The target was PTS glucose transporter subunit IIA from a Scrofimicrobium species.

Target sequence: MSRDFILEAPVRGTVSPLAQVPDRAFADEMLGPGIALDPTDTGTVTVGAPAAGLIRTIHPHAFVLQVSPKLAALVHLGIDTYRAGADQFKMLIEPGRYVNRMEPIIEWNIDRTVESKFAPWVVVTILGFHTDEMSLTPAVEYGDRVCPGQQILQLHCDQD

Starting minibinder sequence: MSRRERRRKLKRKLKNVAPFIERLLEDRGSDSPDGEPKDRQIAFLLDIYEVLAEFLKEEEEEE

In silico complex, binder last:
């Protein structure tokens, strides 16, 4: 039986291809395909869950949301932001929690991140993706502005 | 495409993560003020590695 998963924008921003992210691991899709958002909000923003699922792990700058036994979304906040002070982020969910779409996961002070000279790209990539049984279709075009909760990716899986 | 080839792709993704972890571990003994951030990144990358490893197990169990 096939399944579709809809991933929604975790933040407000402008849609960009992963290839433009200034980080080779993401730009070369080493962890999987996905999409980038260039945030357009200032101050402190609430980063929402892009789908319903299990929070497998959470760090100040990133979380992994498992949507099926073999698939997860990685949401990464900024580039090289593991080096940023932890006070720029506030984790709101403990690992092991099941969350709904757009449930608040991390509060992020984007202004503090940019002032510290980190690029604030938000990366959404699919862990466990493989082309044999899956396809990923953007629900938006590059350059589009999206709001939190707007559909950005559709994942189709031929399984189960 | 065979199940063996799908497992090979997952193993390649695991191999993509390992060099980043190894580089950070080699730098850990530095007197650099960056030591704690490197530990956080290592923990994050190990979590990613574990997720991918569990996906590989799920693929193997579907035989």

All structures and binding effects described here were computed, and none was measured in an experiment.

The first mutant, K9→R/E62→W, altered two binder residues that formed salt bridges, K9 with target D132 and E62 with target K70. Predicted affinity was essentially unchanged, and the starting design remained the current lead. R9 preserved its bridge, whereas W62 made no lasting contact, suggesting that the bridge from position 62 was dispensable.

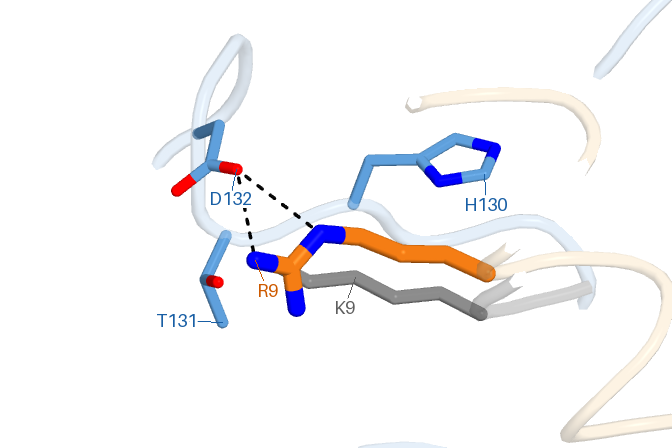
K9→R is shown near target H130, T131 and D132, with the old side chain gray, the new one orange and target residues blue. The close-ups each come from a single predicted structure, whose polar contacts are dashed; the text goes by what most predictions agree on, which may be fewer bonds.

In N16→Y/R40→Y, tyrosines replaced residues that hydrogen-bonded to the target backbone, N16 at M30 and R40 at Y82 and A84. This mutant was a poorer predicted binder. Y16 touched M30 without the hydrogen bond, while Y40 spread across target P60, H61, Y82, G85 and A86 and bonded to the backbone of T81 and Y82. Despite these contacts, either ring may have been too bulky for its site.

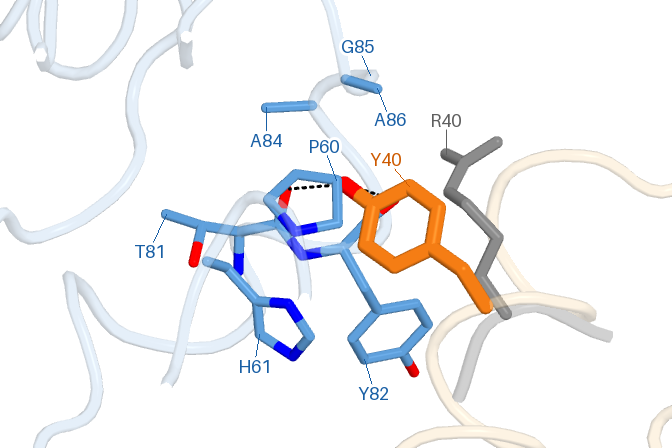
R40→Y is shown with target P60, H61, T81, Y82 and A84.

Q41→F/E62→W changed a glutamine lying against target Y82, together with the glutamate paired with target K70. The calculation disfavored it. F41 still met Y82, and W62 again found no stable partner. Because E62→W had been tolerated earlier, the phenylalanine was the likelier cause.

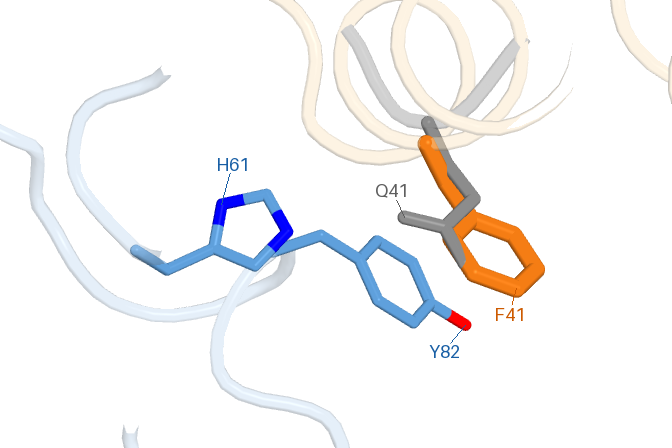
Q41→F is shown beside target H61 and Y82.

Q41→A/E58→P shortened the same glutamine and replaced a second-helix residue that rested on target K70. Predicted affinity decreased. A41 retained contact with target Y82, but P58 disengaged and the bridge from binder E62 to K70 disappeared, although contacts formed elsewhere. Proline may have distorted the helix, an effect that could not be separated from the loss of the glutamine.

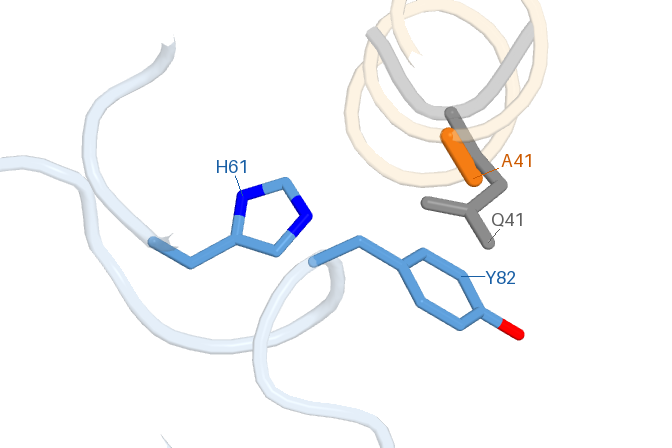
Q41→A is shown beside target H61 and Y82.

K13→E/D47→V involved a lysine that grazed target M30, L31, G32 and F129, and an aspartate hydrogen-bonded to target T57 and H59. The pair was expected to reduce affinity sharply. The mutant could not be placed reliably on the target, so its contacts were unknown. Valine cannot make the aspartate's side-chain hydrogen bonds, which offered one explanation, though the charge reversal might also have contributed.

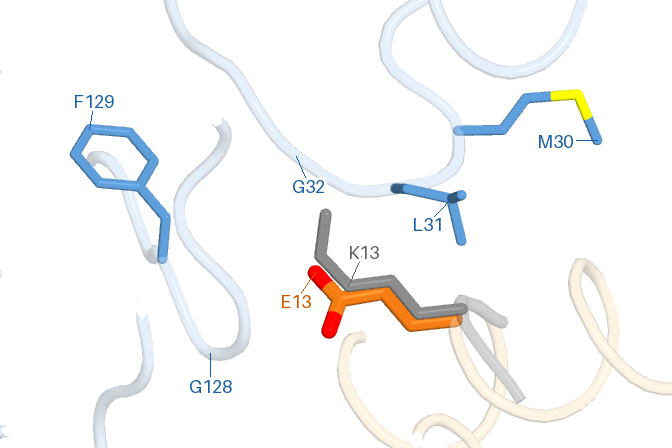
K13→E is shown with target M30, L31, G32, G128 and F129.

K9→T/R23→E replaced the lysine bridged to target D132 and an arginine with no persistent target contact. The result was a better predicted binder and became the current lead. T9 settled against target H130, while binder S2 gained a hydrogen bond to target E133 and binder E5 reached D132. The shorter side chain may have let the first helix seat differently. E23 stayed off the interface, but an effect through overall charge remained possible.

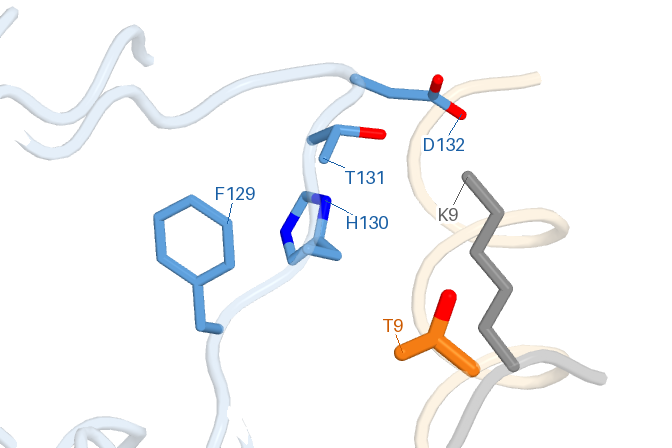
K9→T is shown along target F129, H130, T131 and D132.

On this background, F20→M/L52→A altered a ring that contacted target M30 and a leucine that brushed target L31, L127 and G128. The calculation disfavored the combination. M20 only skimmed target A25, and A52 made no consistent contact. Reducing these hydrophobic side chains may have loosened packing at the interface or between the binder's helices.

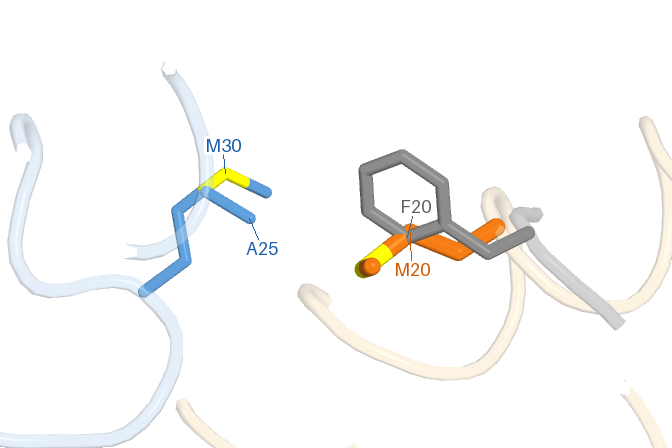
F20→M is shown near target A25 and M30.

P37→Q/I48→L changed a proline against target Y82 and an isoleucine against target L31 and L74. Predicted affinity increased, and both mutations were carried forward. Q37 contacted Y82 and its neighbor R83, while L48 kept L31 and exchanged L74 for target L127. Binder Q41 also gained a hydrogen bond to target H61, and binder V51 met target R56 and V64. The second helix apparently fitted better, although neither mutation could be credited alone.

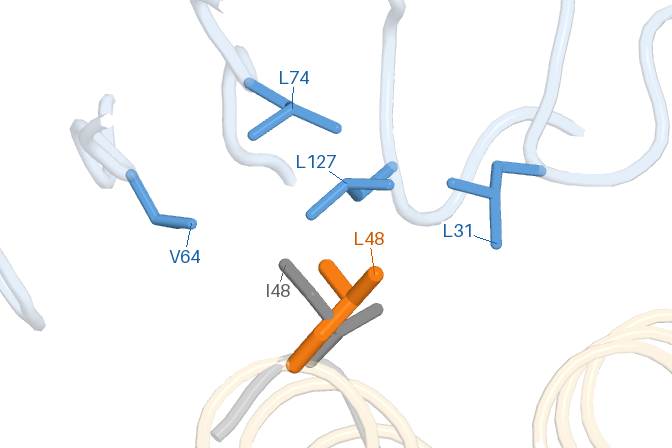
I48→L is shown among target L31, V64, L74 and L127.

K13→E/R40→V came next. In the current lead, K13 bonded to the backbone of target E29 and lay against M30 and L31, while binder R40 bonded to the target backbone at Y82 and A84. The mutant was favored by the calculation and became the current lead. E13 lay against target L127 and hydrogen-bonded to the G128 backbone, V40 made a nonpolar contact with target P60, and binder T9 gained a bond to the backbone of target F129. Closer engagement of this target loop plausibly helped. The result also pointed to D47→V as the earlier liability, although the backgrounds differed.

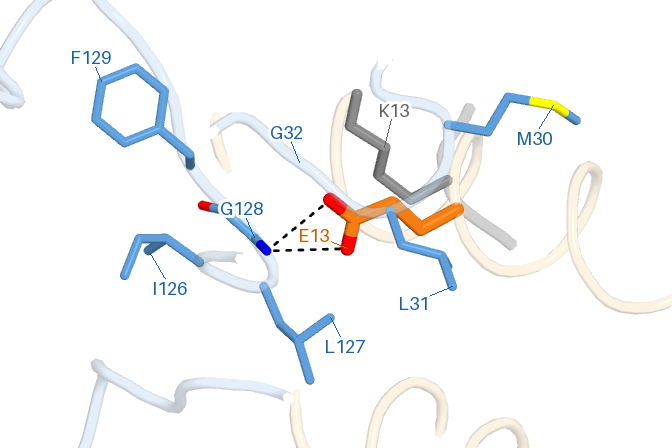
K13→E is shown with target M30, L31, L127, G128 and F129.

E5→R/A43→N replaced a glutamate touching target H130 and D132 and an alanine at the fringe of target H59. The calculation showed no clear preference, and the mutations were not retained. R5 formed a salt bridge with D132 but left H130, and N43 remained marginal. An exposed ion pair may gain little once the cost of shedding water is paid.

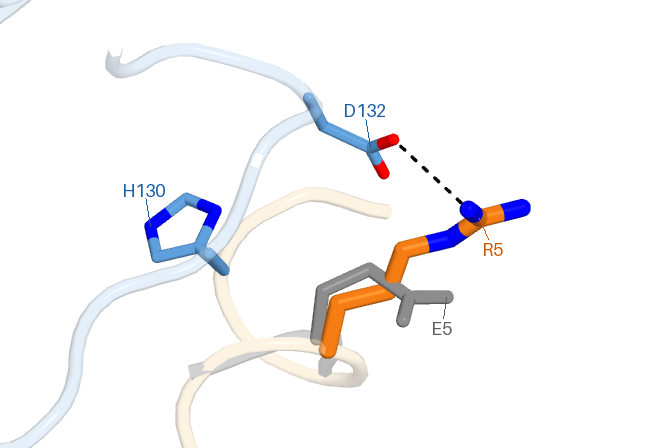
E5→R is shown beside target H130 and D132.

N16→V/E58→A exchanged the asparagine bonded to the backbone of target M30 and a glutamate that now only grazed target P69. Predicted affinity stayed about level. V16 rested on target M30 and L31, and A58 had no regular partner. Nonpolar contact from the compact valine may have offset the lost hydrogen bond.

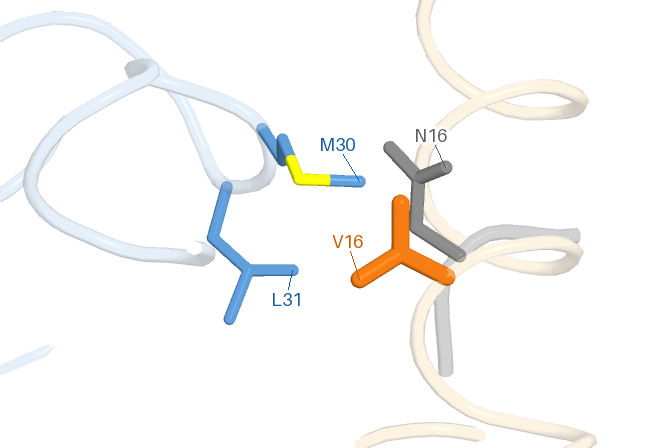
N16→V is shown against target M30 and L31.

In Q41→E/A53→D, the original glutamine bonded to target H61 and touched Y82, whereas the alanine lay outside the interface. The mutant was a comparable predicted binder. E41 reproduced both interactions, and D53 stayed unengaged. Together with the earlier phenylalanine and alanine mutants, this suggested that position 41 suited a polar side chain of glutamine's size.

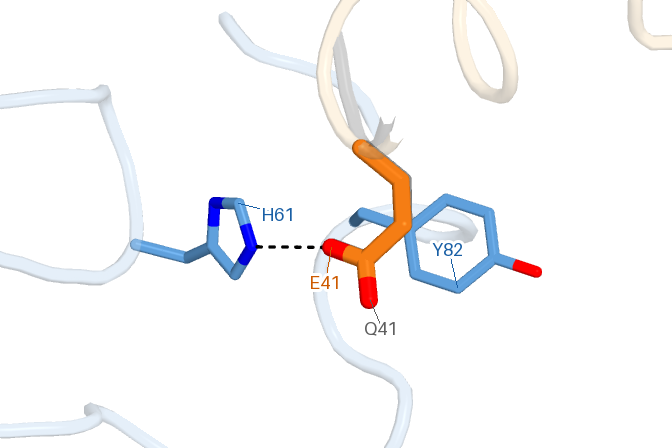
Q41→E is shown beside target H61 and Y82.

R6→Y/N16→V changed two residues of the first helix. R6 touched target K70 and H130 and bonded to the K70 backbone, and N16 bonded to the backbone of target M30. Predicted affinity barely moved. Y6 preserved the arginine's contacts and added target G128, while V16 met target M30 and L31. Binder L10 and L48 lost contacts, perhaps cancelling the gains.

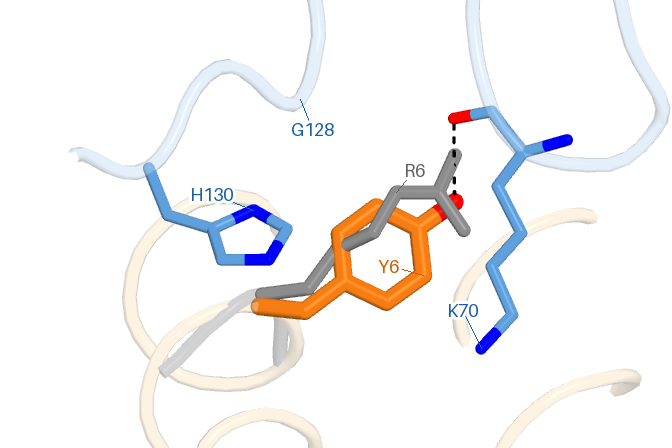
R6→Y is shown with target K70, G128 and H130.

Q37→N/F55→M modified the glutamine on target Y82 and R83 and the ring on target Q66 and A72. It was expected neither to enhance nor to reduce affinity appreciably. N37 kept both partners and added a bond to the R83 backbone, while M55 contacted target A72 and L127. Both sites seemed to accept chemically similar replacements.

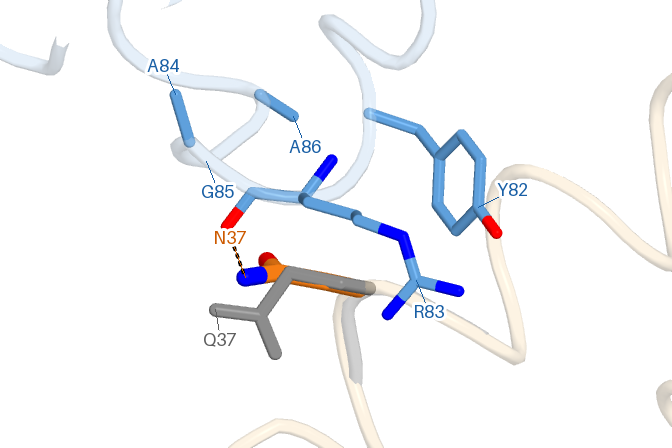
Q37→N is shown along target Y82, R83, A84, G85 and A86.

K38→N/A43→F changed two peripheral residues, lightly touching target Y82 and H59, respectively. This was a poorer predicted binder than the current lead. N38 and F43 made the same glancing contacts, which left the decline unexplained.

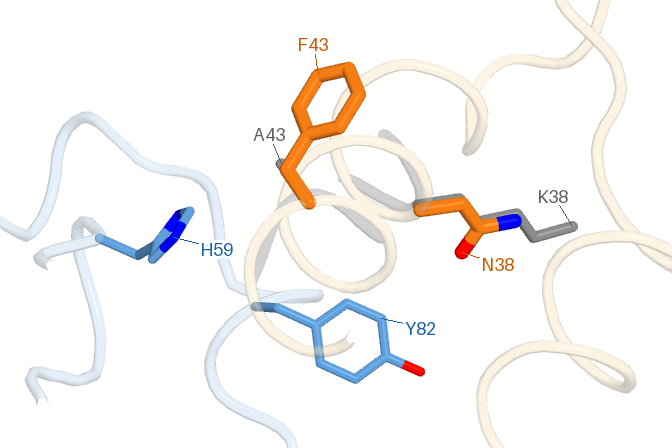
K38→N/A43→F is shown with target H59 and Y82.

S2→A/R6→Y replaced the serine hydrogen-bonded to target E133 and the arginine on target K70 and H130. The calculation rated it about equal to the current lead. A2 still touched E133, and Y6 again reached target G128 as binder L10 left it. The serine's hydrogen bond therefore appeared to contribute little.

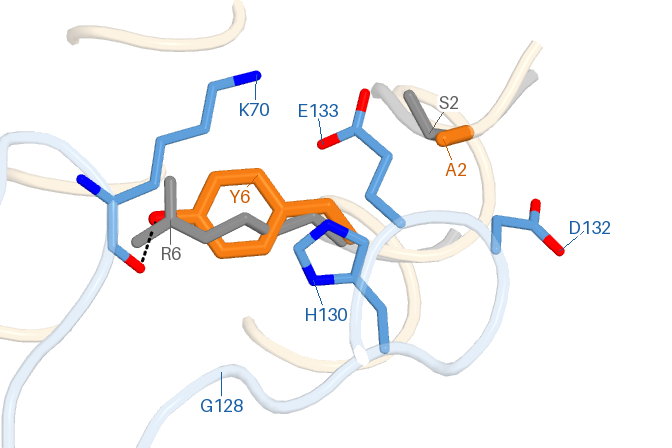
S2→A/R6→Y is shown with target K70, G128, H130, D132 and E133.

R6→Y/Q37→N altered the same arginine and the glutamine against target Y82 and R83. No clear change in predicted affinity followed. Y6 added target G128 and N37 bonded to the R83 backbone, but binder L10 again lost G128, consistent with contacts being redistributed without net benefit.

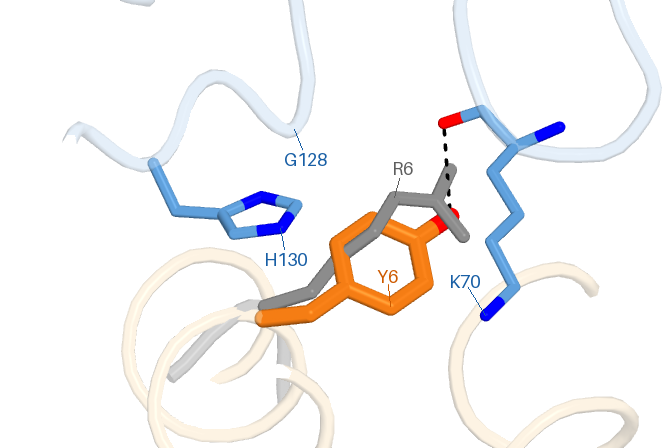
R6→Y is shown near target K70, G128 and H130.

V17→I/L52→E changed a first-helix valine grazing target L31 and a second-helix leucine resting on target L127. It was a far poorer predicted binder, and no reliable binding arrangement emerged. Placing a charge in a hydrophobic patch was the likely cause, although V17→I was not tested alone.

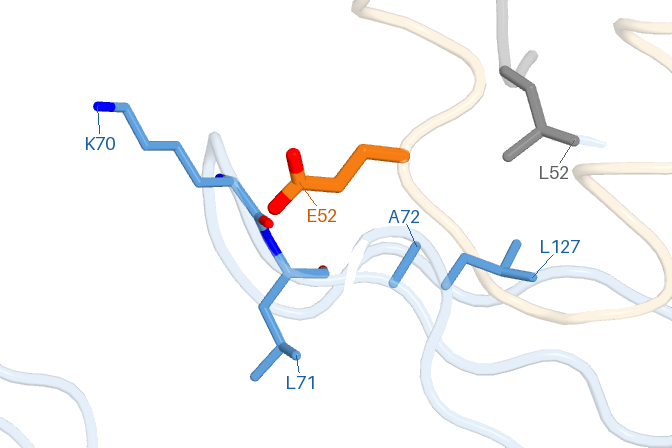
L52→E is overlaid on the current lead's pose, with target K70, L71, A72 and L127.

R6→Y/T9→E replaced the arginine on target K70 and H130, along with a threonine that lay on target G128 and F129 and bonded to the F129 backbone. Predicted affinity decreased. Y6 bonded to the target backbone at K70 and G128, E9 shifted to target H130 and T131, and binder E5 and L10 lost their contacts. Since the other R6→Y mutants had been neutral, the longer, charged glutamate probably disturbed the fit along this loop.

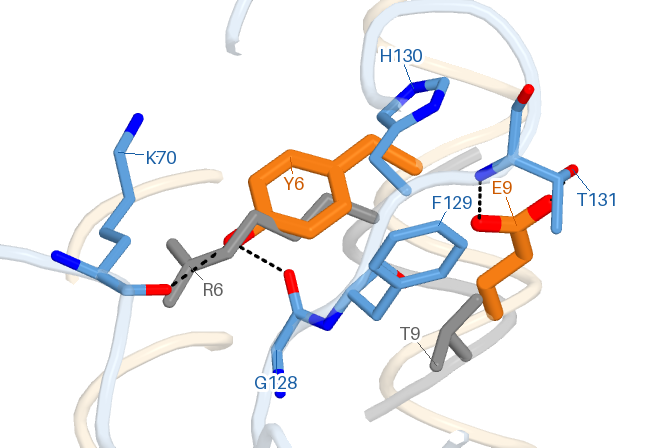
R6→Y/T9→E is shown with target K70, G128, F129, H130 and T131.

The best design overall carried K9→T/K13→E/R23→E/P37→Q/R40→V/I48→L. It was a far better predicted binder than the starting design, and its interface was modelled with confidence.

Final sequence: MSRRERRRTLKRELKNVAPFIEELLEDRGSDSPDGEQKDVQIAFLLDLYEVLAEFLKEEEEEE

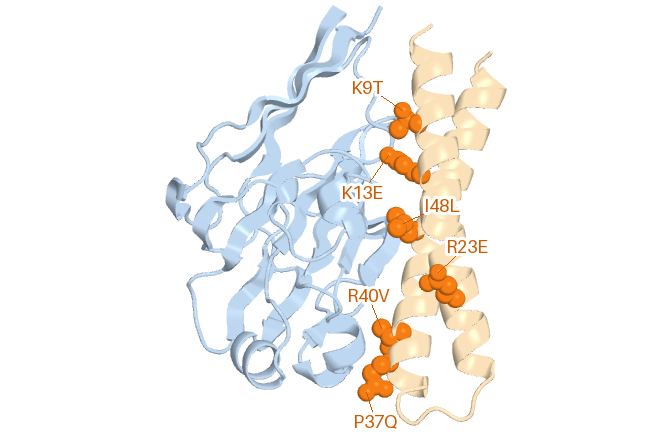
The final complex is shown with the target pale blue, the binder pale orange and the mutated side chains as orange spheres.

The predictions favored a hydrophobic face on the binder's second helix, with F44 against target H59, H61, A62, L74 and H76, leucines at 48 and 52 near target L127, and phenylalanine or methionine at 55. Polar residues flanked it: binder D47 bonded to target T57 and H59, glutamine or glutamate at 41 bonded to target H61, and binder E54 paired with target R56. F44 and E54 were never varied, so their importance was inferred from contacts alone. An amide at 37 and valine at 40 suited the region around target Y82 and P60, while binder T9 and E13 engaged the target backbone at F129 and G128. Binder positions 2, 5, 6 and 62 were tolerant. With the caution that all mutations were made in pairs, the predictions argued against glutamate at 9 or 52, valine at 47, phenylalanine at 41, proline late in the second helix, tyrosines at 16 and 40 together, and trimming the hydrophobic side chains at 20 and 52.